Client: My target is a bacterial gamma carbonic anhydrase family protein. The site spans a helix and nearby loops, mixing hydrophobic and charged side chains.

Target: MIRELGEKRPKIAESAFVSEAAYVVGDVEIGENSSVWPGAVLRAERFRIRIGSNSNIQDNCVVHAGFSDAEIGNNVTIAHGSMIHCARIGNHVFIGMHTVLNNQSEIDDFCMIGAYSMLKDHFKVPTRSLAVGIPVRIVRALNDQELERILSGSNFYVELAKEFKKSGL

Starting nanobody: EVQLVESGGGLVQAGGSLRLSCVASGIISESKSLAWYRQPPGNERDWVATIFRKYPAYADSVKGRFTVSRDNAKNTLYLQMNSLEPEDTATYYCWDDSRKIWGQGTLVTVSS

The two are predicted to dock like this:
Amino acid sequence: MIRELGEKRPKIAESAFVSEAAYVVGDVEIGENSSVWPGAVLRAERFRIRIGSNSNIQDNCVVHAGFSDAEIGNNVTIAHGSMIHCARIGNHVFIGMHTVLNNQSEIDDFCMIGAYSMLKDHFKVPTRSLAVGIPVRIVRALNDQELERILSGSNFYVELAKEFKKSGL
Amino acid sequence: EVQLVESGGGLVQAGGSLRLSCVASGIISESKSLAWYRQPPGNERDWVATIFRKYPAYADSVKGRFTVSRDNAKNTLYLQMNSLEPEDTATYYCWDDSRKIWGQGTLVTVSS
């Protein structure tokens, strides 16, 4: 479902896929080839949600711009059940399942966040980092194989979204 | 043995621009990640920018001012540096992550 809130209307790129079972409301922009999967909620009633290109917001994720903007760059995977609350994510990032990004947390380009992780308010993950835990710790730099996996994963979802869109799902 | 040679450094006034080049003696298209680092006088080598395939990433201190690019046909990595600040003064090194090799460095001095 895609819904307006007063004058705040979602702007969804033509090539993007938004599942019929997702809920998108308010000042939300979604770029080319990006996708929003069943059960996901994108809610921007007071602040903006901006999602770049080739990114995927997987099943049952929540993105909420309640106290400040939420920004998600290009080639980002936000895996199942993750919570993005007033946070900023750069480009070429993988967020593992059931991860929580708290207010004003930031993840720079080329990062991987382990499943079931939590970023505290204002915590910043520098570029090319692997971060894991509750709260996260930066463990090491990513290698090229891991960067390839992030790219391959986002591209997989671009192609899968085309299949779902053709099927009217 | 593949070697990396940086060039384009020099003295520039604050607000100015420089373009650094890093020419490889081998084929850089086999290298997925290429990077620029810099070493300010008396300090450790700091990451500046990486290009992974065609996808760039930048340190916060240089975002919006620096652009990394590669020309695989010329075996060259570039760093376009705009709006230079005295804090950008450093020896700049290119890094080939696939081969694990450094260039020899090129000195950039930004005067106030």
């Amino acid at each position: 479902m895609i819904r307006e809130l007063g004058e705040k209307r979602p702007k969804i790129a033509e090539s993007a896929f938004v599942s019929e079972a997702a809920y998108v409301v308010g000042d939300v922009e979604i770029g080319e080839n990006s996708s929003v999967w069943p059960g996901a909620v994108l809610r921007a009633e007071r602040f903006r949600i901006r999602i770049g290109s080739n990114s995927n917001i997987q099943d049952n994720c929540v993105v909420h711009a309640g106290f400040s903007d939420a920004e998600i760059g290009n080639n980002v995977t936000i895996a199942h059940g993750s919570m993005i609350h007033c946070a900023r994510i750069g480009n070429h990032v993988f967020i593992g399942m059931h991860t929580v990004l708290n207010n004003q947390s930031e993840i720079d380009d080329f990062c991987m966040i382990g499943a079931y992780s939590m970023l505290k308010d204002h915590f910043k993950v520098p570029t090319r980092s692997l971060a894991v835990g509750i709260p996260v710790r930066i463990v090491r730099a990513l290698n090229d194989q891991e960067l390839e996996r992030i790219l391959s994963g986002s591209n997989f979802y671009v192609e899968l979204a085309k299949e779902f869109k053709k099927s009217g799902l | 043995e593949v070697q990396l040679v940086e060039s384009g450094g020099g003295l520039v006034q604050a607000g100015g621009s420089l373009r650094l080049s890093c020419v490889a003696s081998g084929i850089i298209s086999e290298s997925k990640s290429l990077a620029w680092y810099r070493q300010p006088p008396g300090n450790e080598r700091d990451w500046v920018a990486t290009i992974f395939r065609k996808y760039p990433a930048y340190a916060d201190s240089v975002k919006g001012r620096f652009t990394v690019s590669r020309d695989n046909a010329k075996n060259t990595l570039y760093l376009q540096m705009n709006s230079l600040e005295p804090e950008d003064t450093a020896t700049y090194y290119c890094w080939d992550d696939s081969r694990k090799i450094w260039g020899q460095g090129t000195l950039v001095t930004v005067s106030s």

Consultant: The structures and binding outcomes here are all computed predictions, not measurements. Numbering is sequential along each chain, without an antibody scheme.

Initially, the binder's CDR2 residues Phe52, Tyr55 and Ala57 gather around target Phe110, with the two aromatics also reaching target Leu147 and Leu151, respectively. Binder Lys32 and Arg53 form salt bridges with target Glu148, and binder Ser33 hydrogen-bonds to target Asp144.

Client: What happens with F52V, Y55W and A57L?

Consultant: Predicted affinity falls sharply, and the mutant has no reliable placement. All three original side chains touch target Phe110, so resizing them together may spoil that fit.

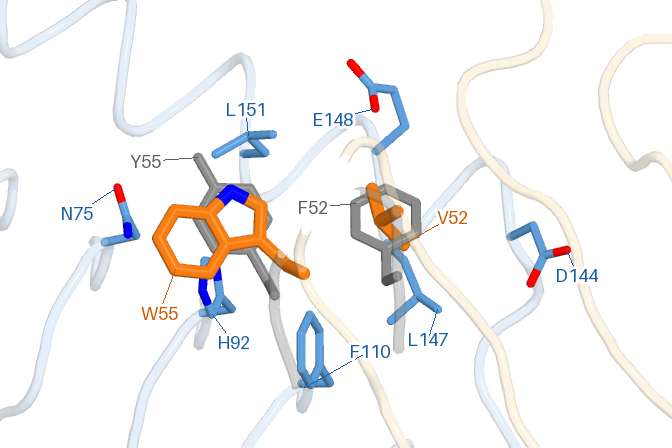
F52V and Y55W near target Phe110 and Leu151, with old side chains gray, new ones orange and target residues blue. Each close-up shows one of several predicted models, with close polar atoms joined by dashes; some don't hold up in repeat predictions, and the text doesn't count them.

Client: And T50V, R53K and A57R?

Consultant: Predicted binding is much weaker, with no dependable pose. Lysine may not reproduce binder Arg53's bridge to target Glu148, and the new arginine could repel target Arg128, but neither effect is isolated.

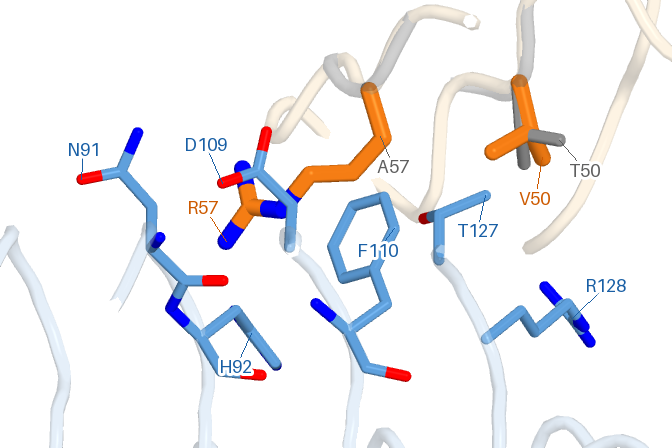
A57R and T50V overlaid on the earlier pose, near target Phe110 and Arg128.

Client: How about S33L, Y55M and D97S?

Consultant: The modelled interface deteriorates severely, leaving the new contacts uncertain. The binder gives up a hydroxyl bonded to target Asp144, a ring against target Phe110 and a carboxylate paired with target Arg128.

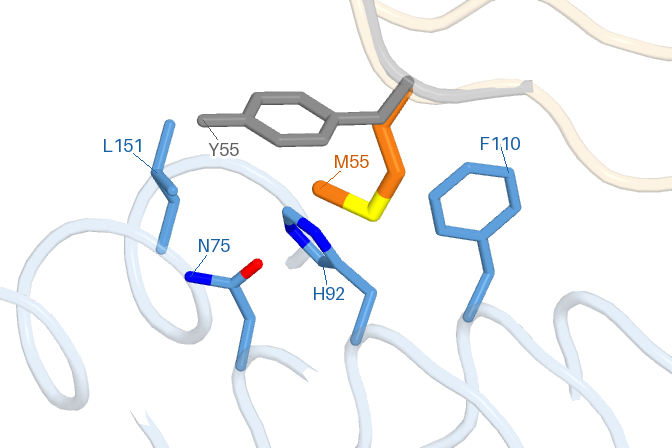
Y55M overlaid on the earlier pose, near target His92, Phe110 and Leu151.

Client: What about F52I, Y55E and A57L?

Consultant: Predicted affinity decreases greatly, and no convincing complex emerges. Losing two rings and placing a charge beside target Phe110 and Leu151 probably suits this hydrophobic patch poorly.

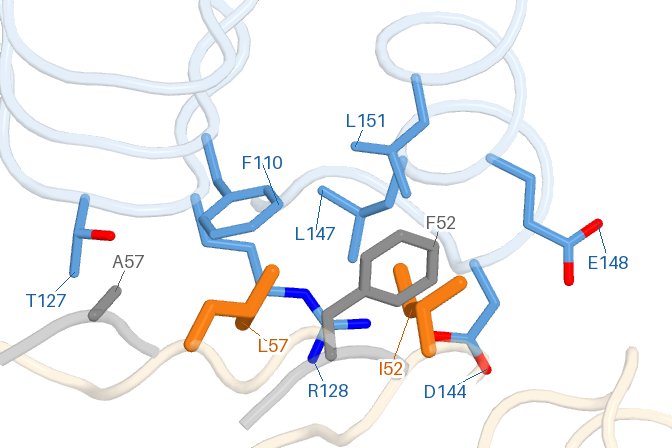
F52I and A57L with target Phe110, Arg128 and Leu147.

Client: And S33V, F52Y and Y55W?

Consultant: This mutant is computed to be unfavorable. Both new rings still lie against target Phe110, and binder Tyr52 hydrogen-bonds to target Glu148. However, binder Val33 trades the bond to target Asp144 for contact with target Arg128, and binder Lys32 loses its salt bridge. Those losses may outweigh the gains.

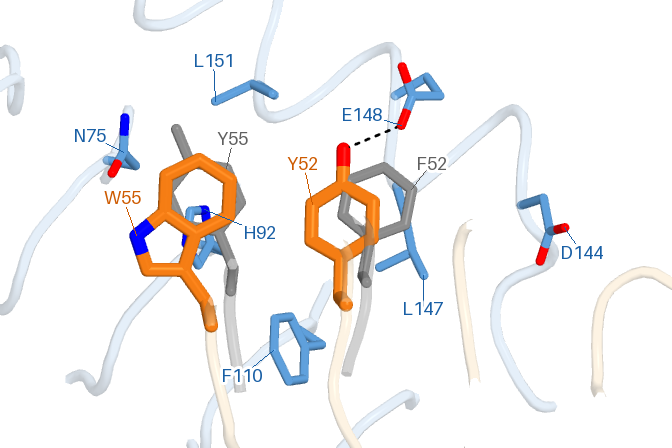
F52Y and Y55W with target His92, Phe110 and Glu148.

Client: What does A57M do alone?

Consultant: Predicted affinity is essentially unchanged. Methionine keeps target Phe110 and reaches Arg128 instead of Asp109. Meanwhile, binder Asp97 loses its salt bridge and binder Phe52 and Arg53 lose some packing, perhaps cancelling any benefit.

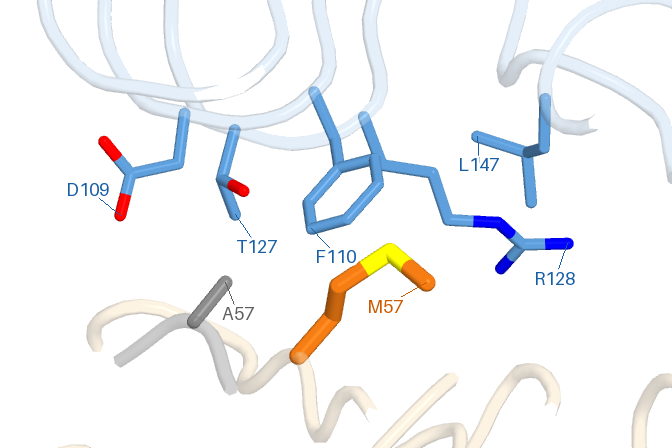
A57M with target Asp109, Phe110 and Arg128.

Client: And D97P?

Consultant: Predicted binding holds about level, so the start remains the running best. Proline removes both the bridge to target Arg128 and a negative charge near target Asp144, possibly an even trade. Binder Lys32 and Ser33 gain contacts with that aspartate, while binder Arg53 leaves target Leu151.

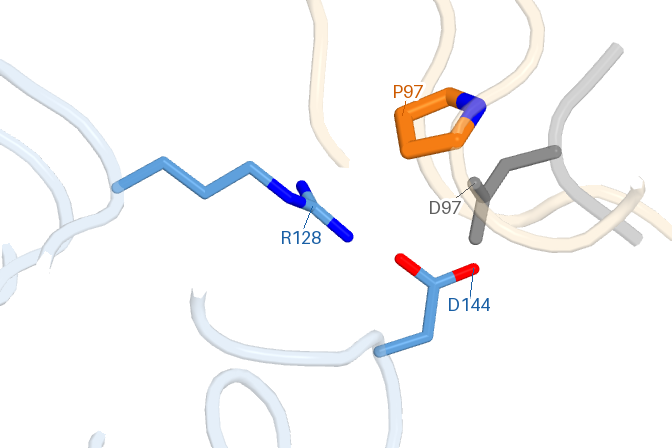
D97P with target Arg128 and Asp144.

Client: What follows from F52N, Y55L and P56F?

Consultant: Predicted binding is weaker, and the nanobody sits differently. Binder Asn52 hydrogen-bonds to target Asp109, binder Leu55 meets target Phe110 and Arg128, and binder Phe56 only grazes the surface. Positions 52 and 55 no longer pack against the target helix, a plausible cost.

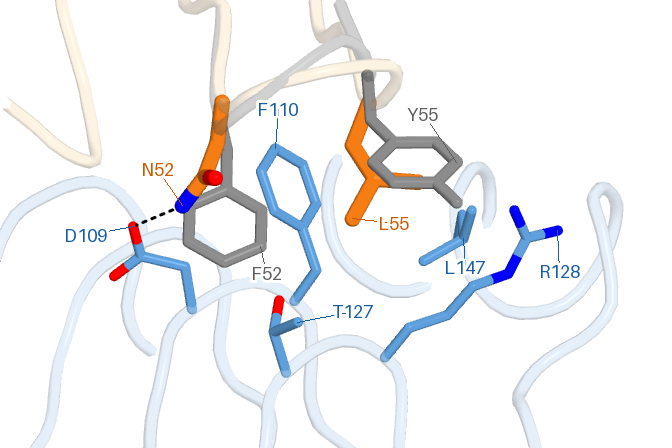
F52N and Y55L near target Asp109 and Phe110, with the old binder overlaid on the new pose.

Client: How does D97E fare?

Consultant: Predicted affinity rises, making this the running best. Glutamate only brushes target Arg128, without the salt bridge, but its charge no longer crowds target Asp144. Reduced repulsion may help, though proline also removes that charge without a gain, so the contacts don't fully explain it.

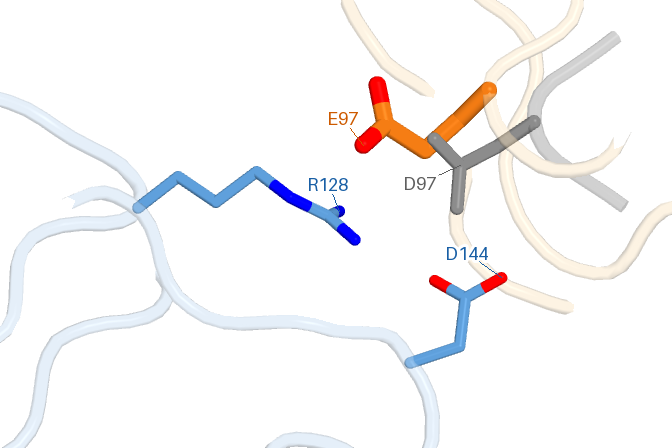
D97E with target Arg128 and Asp144.

Client: From there, what about F52Y, P56L and S98R?

Consultant: The modelled interface deteriorates greatly, with no trustworthy pose. Binder Phe52 is closely surrounded, including by target Phe110 and Leu147, so an added hydroxyl may fit poorly. Binder Pro56 and Ser98 hardly contact the target, but replacing them could reshape their loops.

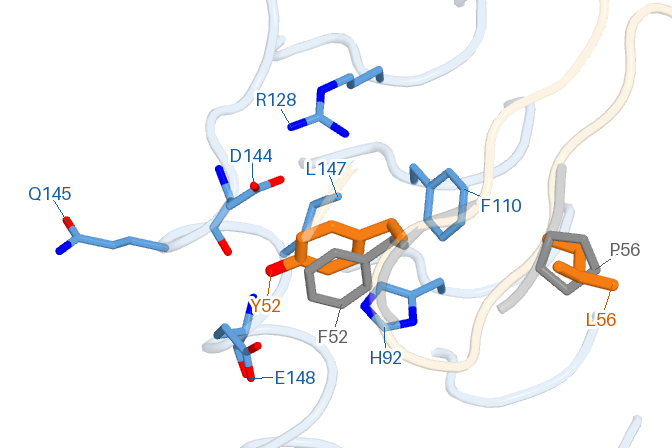
F52Y and P56L overlaid on the earlier pose, near target Phe110 and Leu147.

Client: And S31K, T50W and A57M?

Consultant: The modelled interface improves, and all three substitutions join D97E in the running best. Binder Trp50 rests against target Arg128, which threonine scarcely reaches, and binder Met57 touches both that arginine and target Phe110. Binder Lys31 skims target Asp144 and Glu148. Target His92 switches from binder Phe52 to Tyr55, and binder Lys32 loses its salt bridge.

A broad ring suits arginine's flat, charged end, so enclosing it may explain the gain, although no single substitution can take the credit.

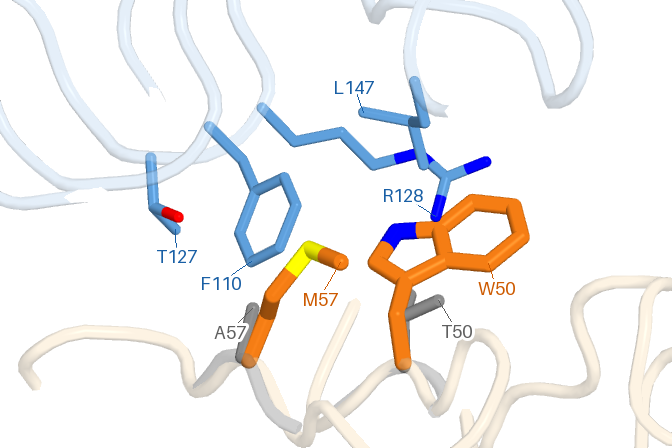
A57M and T50W near target Phe110 and Arg128, with the old binder overlaid on the new pose.

Client: What do K31R, S33Y and Y55H give?

Consultant: Predicted affinity falls steeply, and the binder's placement is unresolved. Binder Ser33 hydrogen-bonds to target Arg128 and Asp144 in the running best, where tyrosine may be too bulky. Histidine also offers less hydrophobic surface than binder Tyr55.

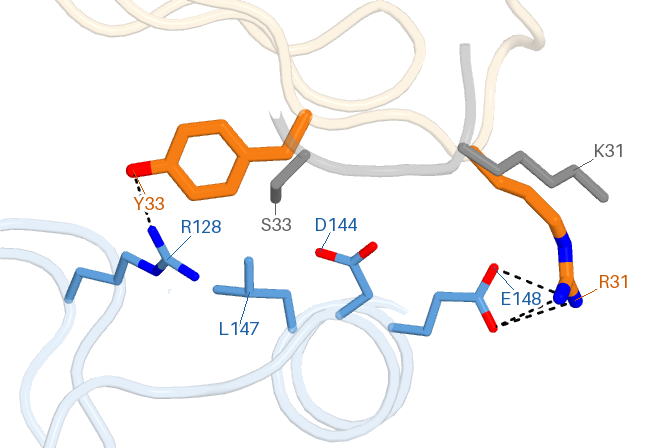
S33Y and K31R with target Arg128, Asp144 and Glu148.

Client: How about W50Y, F52M and Y58H?

Consultant: That combination is computed to be highly unfavorable. Binder Tyr50 still meets target Arg128, and position 58 stays peripheral. Binder Met52 keeps target Leu147 and Leu151 but loses Asp144 and Glu148. Reduced aromatic coverage may contribute, though the contact changes seem modest for such a drop.

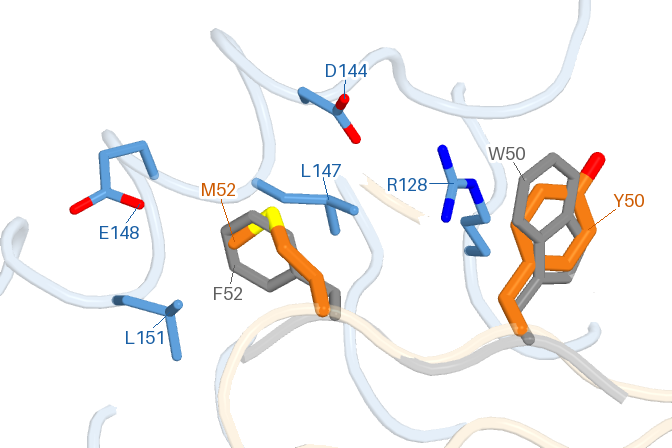
F52M and W50Y with target Arg128, Leu147 and Leu151.

Client: And S33T, Y55F and E97D?

Consultant: Predicted affinity decreases. Binder Thr33 preserves serine's hydrogen bonds, and binder Phe55 keeps tyrosine's packing partners. Binder Asp97 again puts a negative charge near target Asp144, making it the likeliest cause given the D97E result.

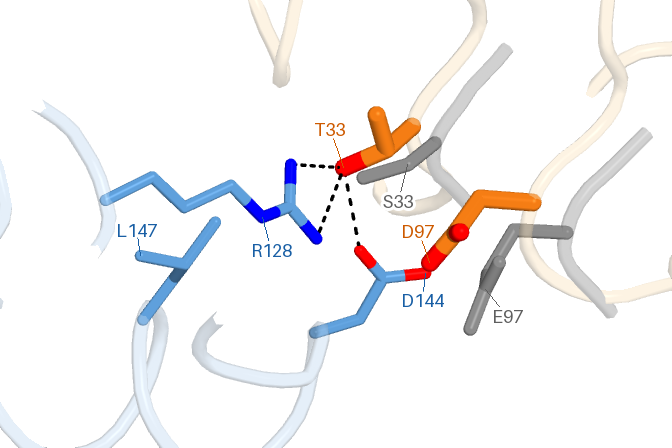
S33T and E97D with target Arg128 and Asp144.

Client: What happens with F52N, R53K and Y55F?

Consultant: Predicted binding is far weaker, with no credible arrangement to inspect. Small, polar asparagine probably cannot replace binder Phe52 against target Leu147 and Leu151, and lysine may pair less well with target Glu148.

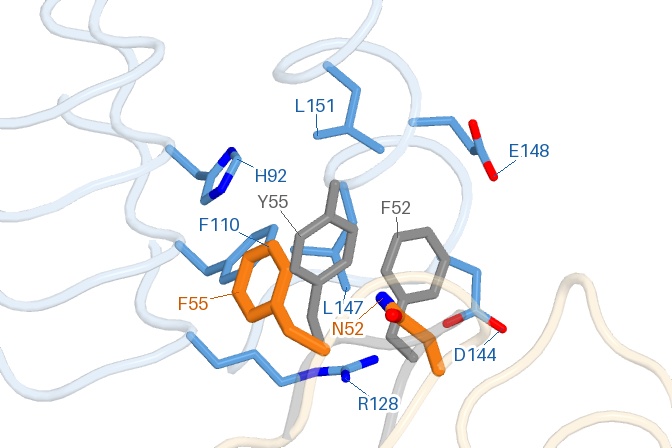
F52N and Y55F overlaid on the earlier pose, near target Phe110, Leu147 and Leu151.

Client: What about S33T, Y55D and M57I?

Consultant: The modelled interface deteriorates markedly, and the new contacts are unclear. Aspartate seems a poor substitute for a ring against target His92, Phe110 and Leu151, while branched isoleucine may lack methionine's reach toward target Arg128.

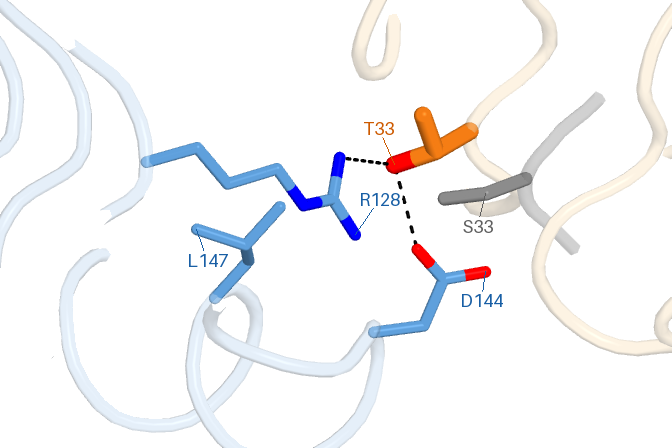
S33T with target Arg128, Asp144 and Leu147.

Client: And Y55H, M57W and E97K?

Consultant: Predicted affinity falls a long way, without a settled pose. Histidine may weaken binder Tyr55's packing, tryptophan may crowd target Phe110 and Arg128, and lysine reverses a charge at the rim. Their effects cannot be separated.

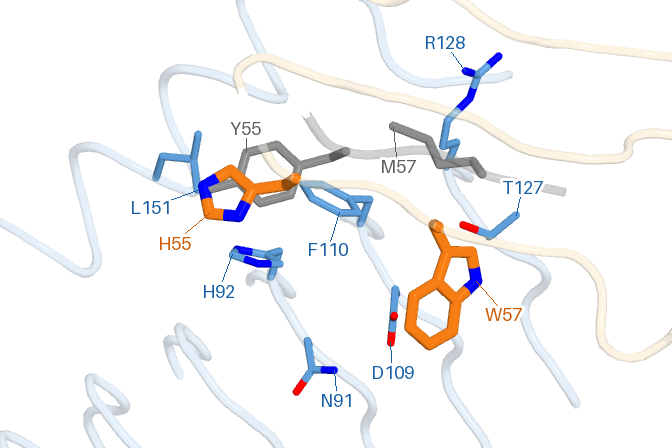
Y55H and M57W with target His92, Phe110 and Arg128.

Client: Which design is best overall?

Consultant: The one carrying S31K, T50W, A57M and D97E. Its predicted binding is much stronger than the start's, with moderate confidence in the interface.

Final nanobody: EVQLVESGGGLVQAGGSLRLSCVASGIISEKKSLAWYRQPPGNERDWVAWIFRKYPMYADSVKGRFTVSRDNAKNTLYLQMNSLEPEDTATYYCWDESRKIWGQGTLVTVSS

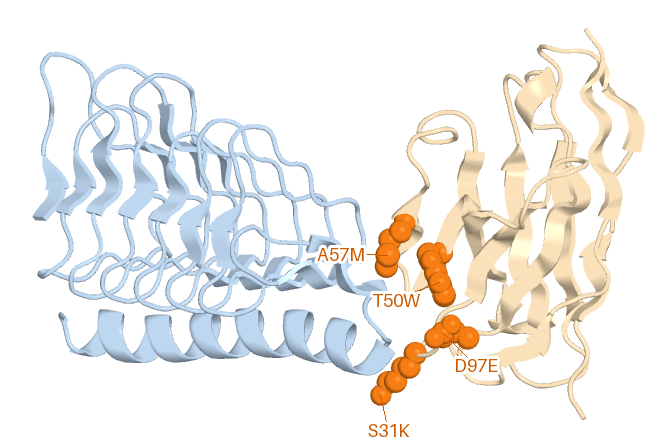
The final complex, with the target pale blue, the binder pale orange and side chains that differ from the start as orange spheres.

Client: So what does this target want from a binder?

Consultant: The predictions favor an aromatic core in CDR2, with binder Phe52 against the target helix at Leu147 and Leu151, and binder Tyr55 over target His92, Phe110 and Leu151. They also favor a broad ring at binder position 50 together with flexible methionine at 57, both against target Arg128.

Around that core, the favored binder has a small hydrogen-bonding residue, Ser33, facing target Arg128 and Asp144. Binder Arg53 and Lys63 supply positive partners for target Glu148 and Asp108, respectively, and binder Trp47 rests on target Thr127. At binder position 97, glutamate is preferred to aspartate.

The predictions argue against small or charged replacements at binder positions 52 and 55, bulk at 33, and a carboxylate close to target Asp144. Even mutants with aromatic swaps at 52 or 55 fare worse, though the lessons at 33, 52 and 55 all rest on combined substitutions.